A tryptophan on a helix, with an arginine beside it, marks this site on the target, a TonB domain protein from Acinetobacter baumannii. The binder is an antibody Fv. All structures and outcomes here are computed, not measured.

Target sequence: MQQSLVEAEKYKQQYQKKIFKIWNVPPSSVGMSASVKVFLSDTGEIEQIIFLDKEDQKFKSSIEKAIWRASPFVLPSNPEVRKQVRKFNIKFTAK

Starting design: VH: QVQLQQSGAELVKPGASVKLSCKASGYDFARYYLYWVKQRPGQGLEWIGEILLILDSINFNEKFKSKATLTVDKSSSTAYMQLSSLTSEDSAVYYCTREGPNIYWGQGTLVTVSA VL: DIQMTQSPASLSVSVGETVTITCRASENVLNSVAWYQQKQGKSPQLLVYAATQLGDGVPSRFSGSGSGTQYSLKINSLQSEDFGSYYCQHGLTVPLTFGGGTKLEIK

Here is the predicted structure of the unmutated complex.
Amino acid sequence: MQQSLVEAEKYKQQYQKKIFKIWNVPPSSVGMSASVKVFLSDTGEIEQIIFLDKEDQKFKSSIEKAIWRASPFVLPSNPEVRKQVRKFNIKFTAK
Amino acid sequence: QVQLQQSGAELVKPGASVKLSCKASGYDFARYYLYWVKQRPGQGLEWIGEILLILDSINFNEKFKSKATLTVDKSSSTAYMQLSSLTSEDSAVYYCTREGPNIYWGQGTLVTVSA
Amino acid sequence: DIQMTQSPASLSVSVGETVTITCRASENVLNSVAWYQQKQGKSPQLLVYAATQLGDGVPSRFSGSGSGTQYSLKINSLQSEDFGSYYCQHGLTVPLTFGGGTKLEIK
Repeated sequence: MQQSLVEAEKYKQQYQKKIFKIWNVPPSSVGMSASVKVFLSDTGEIEQIIFLDKEDQKFKSSIEKAIWRASPFVLPSNPEVRKQVRKFNIKFTAK
Repeated sequence: QVQLQQSGAELVKPGASVKLSCKASGYDFARYYLYWVKQRPGQGLEWIGEILLILDSINFNEKFKSKATLTVDKSSSTAYMQLSSLTSEDSAVYYCTREGPNIYWGQGTLVTVSA
Repeated sequence: DIQMTQSPASLSVSVGETVTITCRASENVLNSVAWYQQKQGKSPQLLVYAATQLGDGVPSRFSGSGSGTQYSLKINSLQSEDFGSYYCQHGLTVPLTFGGGTKLEIK
């Protein structure tokens, strides 16, 4: 159980790294941040993206585009770890 | 079963425009990138641009931004690419492709630009 | 733009041999690499996505590997139907560029 949590965090860090590599920060969004929940299907495809707070539309759109471009996410083979990585949180900060 | 059915071959004159179609079936048309690829005879593949309906997102390879226009008809699940101001350099096979866990290709549309 | 440099440009090999084709990305593509097979007169067909994941229905003699900037497609025990052209592609950032291709010919 503790090992599955550590392994799941490694996958989530890889997903975040891919998303941030893709993300094109709009110049008008510098200084903004957003907390986002992402839900994945059994095949690593996007089921839902939830913004926890109201966001500027251009900033929100840039984040959605980055997450969708990063999909599908490769899921681990271990079923316990798969369940944990299918729901993950990301905080975006426009610097 | 995912299928991408492309329109038939086109023979067109320089300076004209052509509109190619790609009818998609077997998946949720709005939730996957659909992109277009150019292949000149005996040459490699060039990515032209893409559309993702759920986000109203269109992106282009800068090389093709003034050449190609991408549109969709959601009711028929059909993507279109219009190529404008045709020259002999536009003679190629054009593919539509659906990105995802698997990647599916249409059968291709041959465009021949001849005076 | 991210460039994909594919090698070799061509190979002449016999059925039953093992073949490796490589792609080097000009920057880290975070395993966002696909490999395609294109037989003459046909559209490309997916072999591998996400650097290592076999496409549906792809024979297990095909495998993908690599990370960072270096990626490979391996064909074990090559079959007569495997001859054709092979392309890598990155899918990380726009534009999604292809390698120059590898023509695999029967000896």

Binder residues are marked HC (heavy chain) or LC (light chain); unmarked residues are the target's. Numbering runs sequentially along each chain. Each step modifies the best design so far and is compared with it.

HC L55 rests against E64, K65 and W68, and LC L92 against K18, K21 and I22. What does HC L55P with LC L92D do to the complex's predicted strength? It weakens it greatly. The binder shifts, with HC P55 meeting I46, Q48 and I49 and LC D92 hydrogen-bonding to N24. The leucines may help anchor the original orientation.

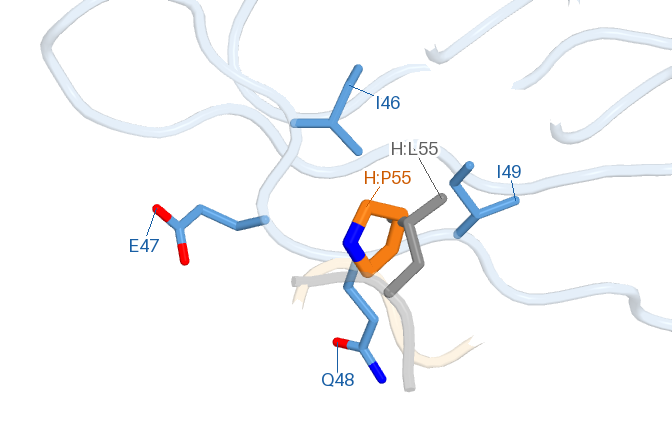
HC L55P near I46 to I49, with the old binder overlaid on the new pose (old side chain gray, new orange, target blue). These views use one predicted model apiece and draw its polar contacts as dashes; the text follows the consensus of the predictions, so the two can differ.

LC G91 grazes R69, while LC L92 covers K18, K21 and I22. Does LC G91W/L92E tighten or loosen the modelled complex? It loosens it sharply. No reliable pose emerges; added bulk or charge on a nonpolar contact could be responsible.

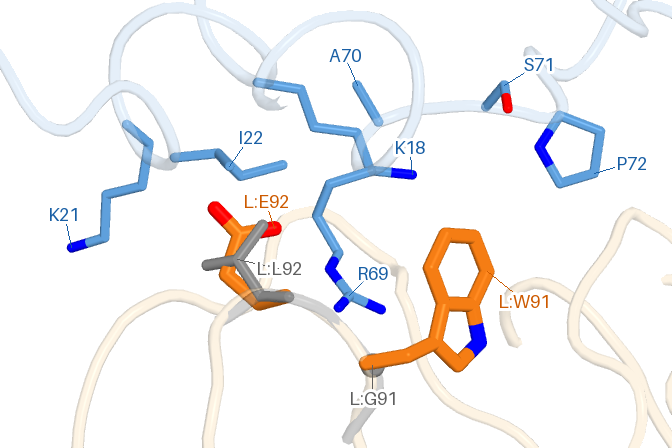
LC G91W/L92E overlaid on the earlier pose, near K18, I22 and R69.

HC I54 touches W68, and LC S32 hydrogen-bonds to K18. Does HC I54M with LC S32Y make the predicted association less stable? Yes. HC M54 still meets W68, but LC Y32 lies against K18 and V74 without the hydrogen bond. Nearby contacts rearrange, suggesting crowding.

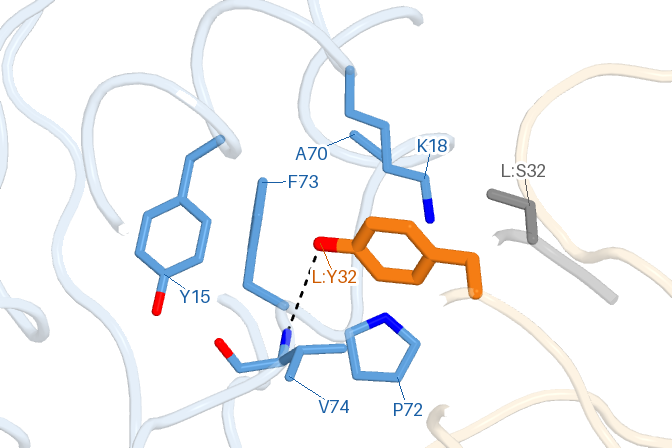
LC S32Y beside K18 and V74.

HC Y33 leans on R69 and LC S32 bonds to K18, while HC G100 grazes P72 and LC N28 grazes K21. What does HC Y33Q/G100Y with LC N28E/S32W do to predicted binding? It weakens it severely. The binder cannot be placed reliably, perhaps because large rings replace small residues.

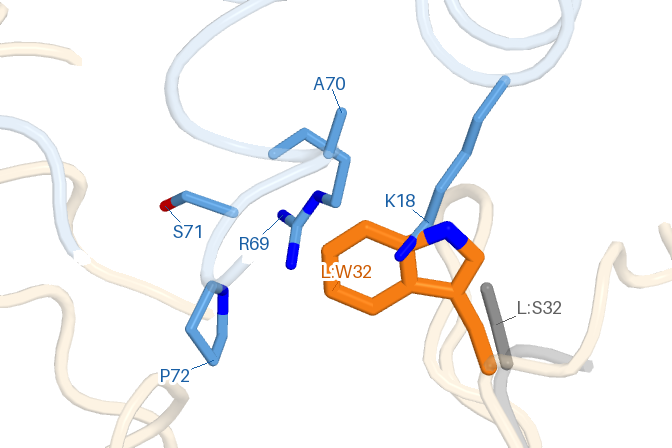
LC S32W overlaid on the earlier pose, near K18 and P72.

Salt bridges join HC E50 to R69 and LC E27 to K21; HC S57 brushes K65, and LC L96 brushes R69. Does HC E50D/S57T with LC E27A/L96M tighten or loosen the modelled complex? It loosens it greatly, leaving the pose uncertain. Shortening one acid and removing the other plausibly costs both bridges.

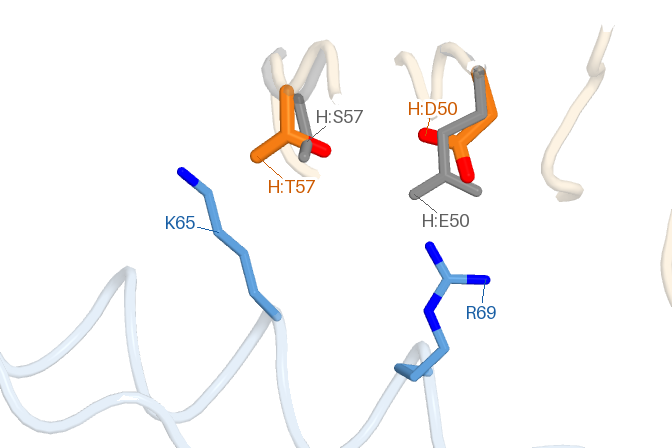
HC E50D/S57T overlaid on the earlier pose, near K65 and R69.

HC R31 bonds to the I46 backbone and, like HC L52, touches W68; HC S57 grazes K65, and LC Q53 meets V74. Does HC R31K/L52M/S57N with LC Q53M destabilize the predicted association? Yes, strongly. The new contacts are uncertain, though the fit around W68 may suffer.

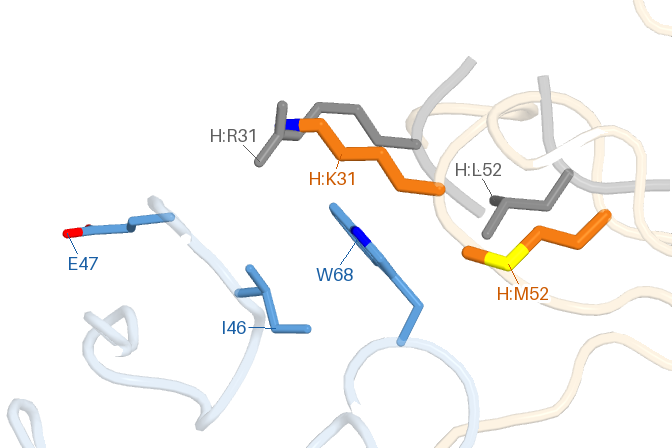
HC R31K/L52M beside I46, E47 and W68.

HC Y33 contacts R69, HC L55 the W68 helix, HC P101 both E45 and P72, and LC L30 the lysines K17, K18 and K21. What does HC Y33I/L55Y/P101F with LC L30G do to the complex's computed strength? It falls steeply. With no dependable pose and so many contacts altered, the cause stays open.

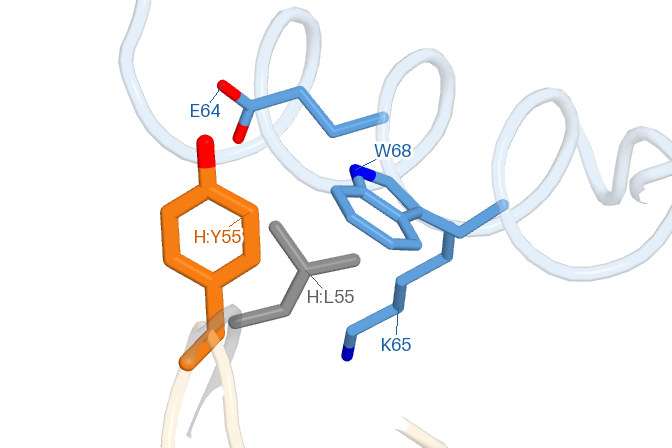
HC L55Y overlaid on the earlier pose, near E64, K65 and W68.

HC P101 sits against E45 and P72, and LC Q53 against V74. Does HC P101V with LC Q53R tighten or loosen the modelled complex? It tightens it, and these become the first substitutions carried forward. HC V101 keeps proline's partners and adds T43, while LC R53 hydrogen-bonds to the L75 backbone. Either could explain the gain.

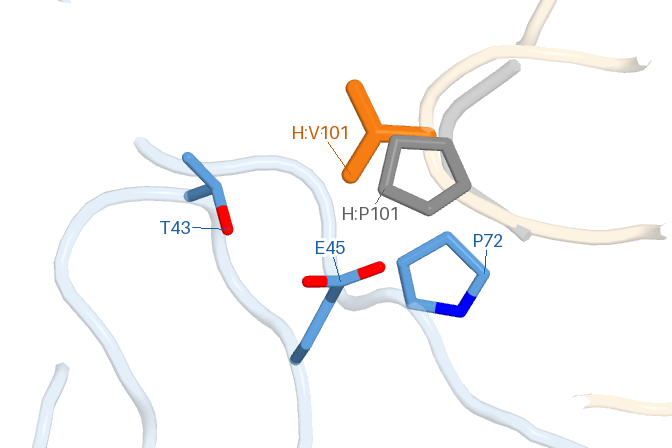
HC P101V beside T43, E45 and P72.

HC Y33 meets R69, HC L52 and HC L55 adjoin W68, and LC E27 pairs with K21. Does HC Y33W/L52A/L55V with LC E27L make the predicted association less stable? Yes, much less, and no trustworthy pose remains. Smaller side chains probably cover W68 poorly, and leucine cannot form a salt bridge.

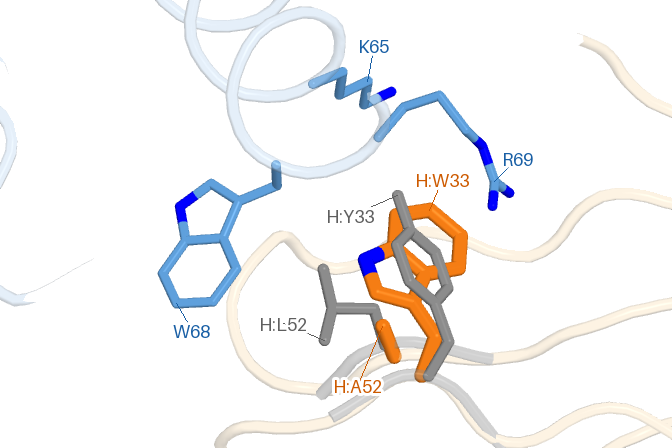
HC Y33W/L52A overlaid on the earlier pose, near W68 and R69.

HC E99, initially paired with R69, now has no consistent target partner, nor does HC I103. What does HC E99H/I103S do to predicted binding? It strengthens it, and both substitutions stay. HC H99 only brushes S71 and P72, HC S103 makes no lasting contact, and LC T93 leaves I22, so the contacts do not explain the improvement.

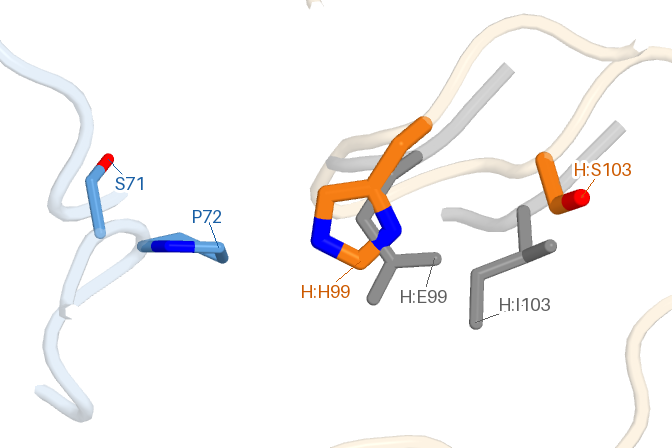
HC E99H/I103S shown with S71 and P72.

HC V101 touches T43, E45 and P72, and LC L96 now rests on R69. Does HC V101R with LC L96F tighten or loosen the modelled complex? It loosens it. LC F96 still meets R69, but HC R101 only skims valine's partners, suggesting that this patch suits a compact side chain.

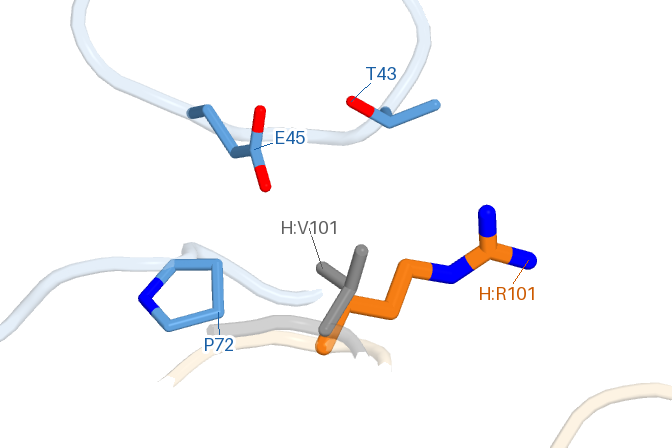
HC V101R beside T43, E45 and P72.

HC Y33 lies on R69 and LC L92 on K18, K21 and I22; LC A50 grazes V74, and LC G91 grazes R69. Does HC Y33D with LC A50E/G91W/L92I destabilize the predicted association? Yes, greatly. LC E50 forms a salt bridge with K18, LC W91 reaches P72 and LC I92 keeps leucine's partners. However, HC D33 loses R69 and HC R31 leaves W68, which may outweigh those gains.

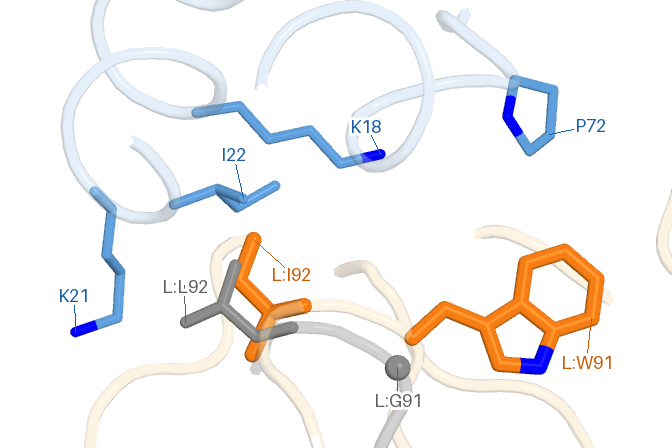
LC G91W/L92I beside K18, K21, I22 and P72.

LC E27 pairs with K21, LC S32 bonds to K18, LC A50 skims V74 and LC L96 meets R69. What does LC E27Y/S32N/A50M/L96I do to the complex's predicted strength? It weakens it. LC N32 keeps the bond and LC M50 covers V74, but LC Y27 trades the salt bridge for a hydrogen bond. That trade may contribute, as may LC I96 easing off R69 and LC L92 losing K18.

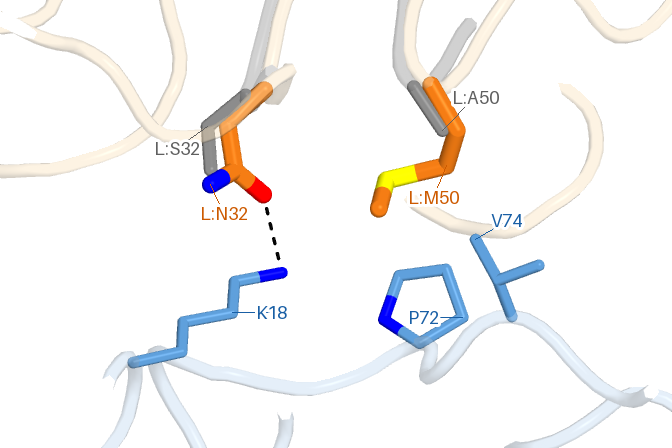
LC S32N/A50M beside K18, P72 and V74.

HC Y33 rests on R69, and LC L92 spans K18, K21 and I22. Does HC Y33V with LC L92F tighten or loosen the modelled complex? It loosens it drastically, with no reliable placement. Valine may be too short for R69, or phenylalanine too bulky for its patch.

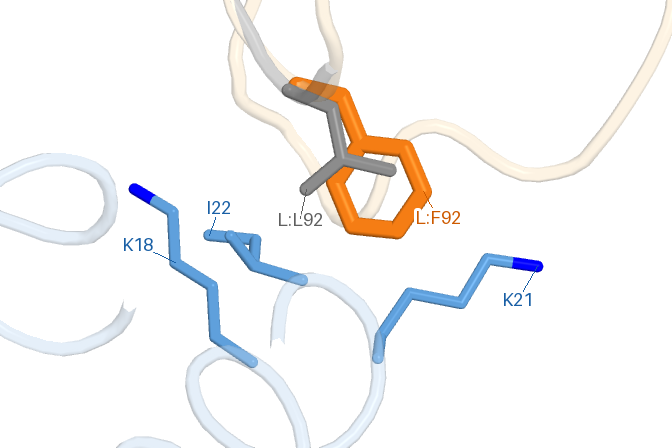
LC L92F overlaid on the earlier pose, near K18, K21 and I22.

HC L55 covers E64, K65 and W68, and HC V101 covers T43, E45 and P72. Does HC L55K/V101I make the predicted association less stable? It does. HC K55 gains a salt bridge to E64 but loses K65, HC I101 retains only P72, and LC L96 leaves R69. The new charge pair apparently cannot repay the lost packing.

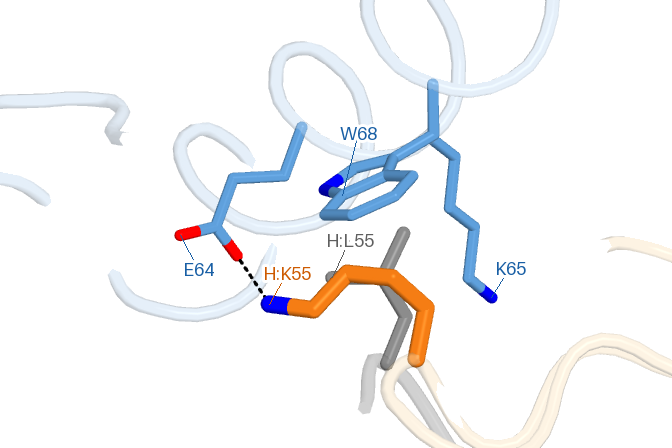
HC L55K beside E64, K65 and W68.

LC L30 lies across K17, K18 and K21, LC R53 now only grazes V74 and L75, and HC N102 and LC G55 lack consistent target partners. What does HC N102Q with LC L30F/R53Q/G55A do to predicted binding? It strengthens it, and all are kept. LC F30 meets the same lysines, and the restored LC Q53 rests on V74. The ring may cover the lysines' hydrocarbon stems better, though its effect is not isolated.

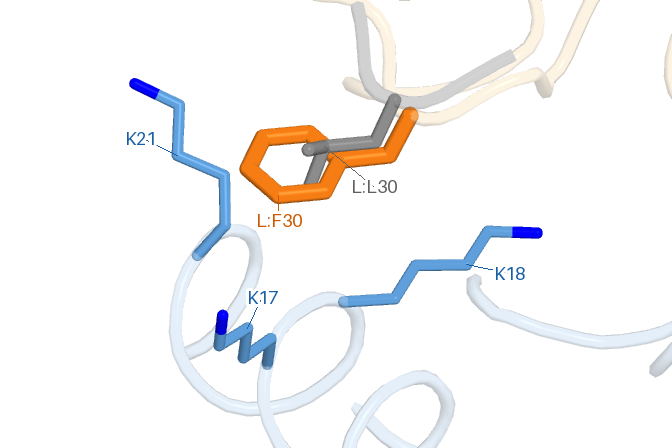
LC L30F beside K17, K18 and K21.

The best design overall carries HC E99H/P101V/N102Q/I103S and LC L30F/G55A. It is predicted to bind far better than the start, with a confidently modelled interface.

Final design: VH: QVQLQQSGAELVKPGASVKLSCKASGYDFARYYLYWVKQRPGQGLEWIGEILLILDSINFNEKFKSKATLTVDKSSSTAYMQLSSLTSEDSAVYYCTRHGVQSYWGQGTLVTVSA VL: DIQMTQSPASLSVSVGETVTITCRASENVFNSVAWYQQKQGKSPQLLVYAATQLADGVPSRFSGSGSGTQYSLKINSLQSEDFGSYYCQHGLTVPLTFGGGTKLEIK

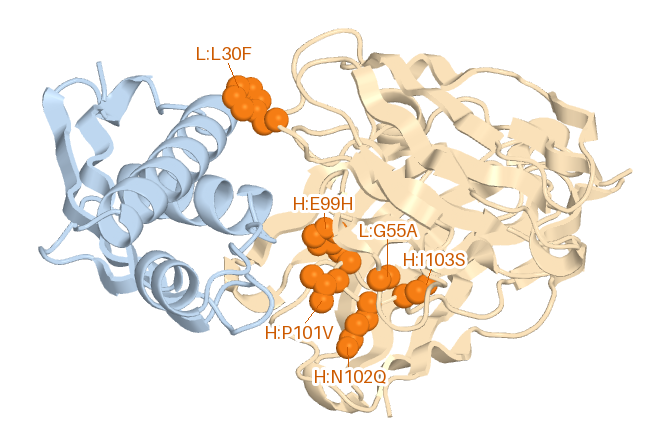
The final complex, with the target pale blue, the binder pale orange and side chains differing from the start as orange spheres.

Since every step combines substitutions, preferences at single positions remain inferences. The predictions favor nonpolar cover for W68 from HC L52, HC I54 and HC L55, with HC R31 bonding to the I46 and E47 backbone. At R69 they favor the ring of HC Y33, the acid of HC E50 and packing from LC L96. The lysine-rich helix suits acidic LC E27, small polar LC S32, and hydrophobic LC F30 and LC L92. The loops suit compact HC V101, with LC Y49 on P72 and LC Q53 on V74. The predictions argue against replacing HC Y33, HC L55 or LC L92, putting large rings at LC S32 or LC G91, and giving up established packing for a new salt bridge.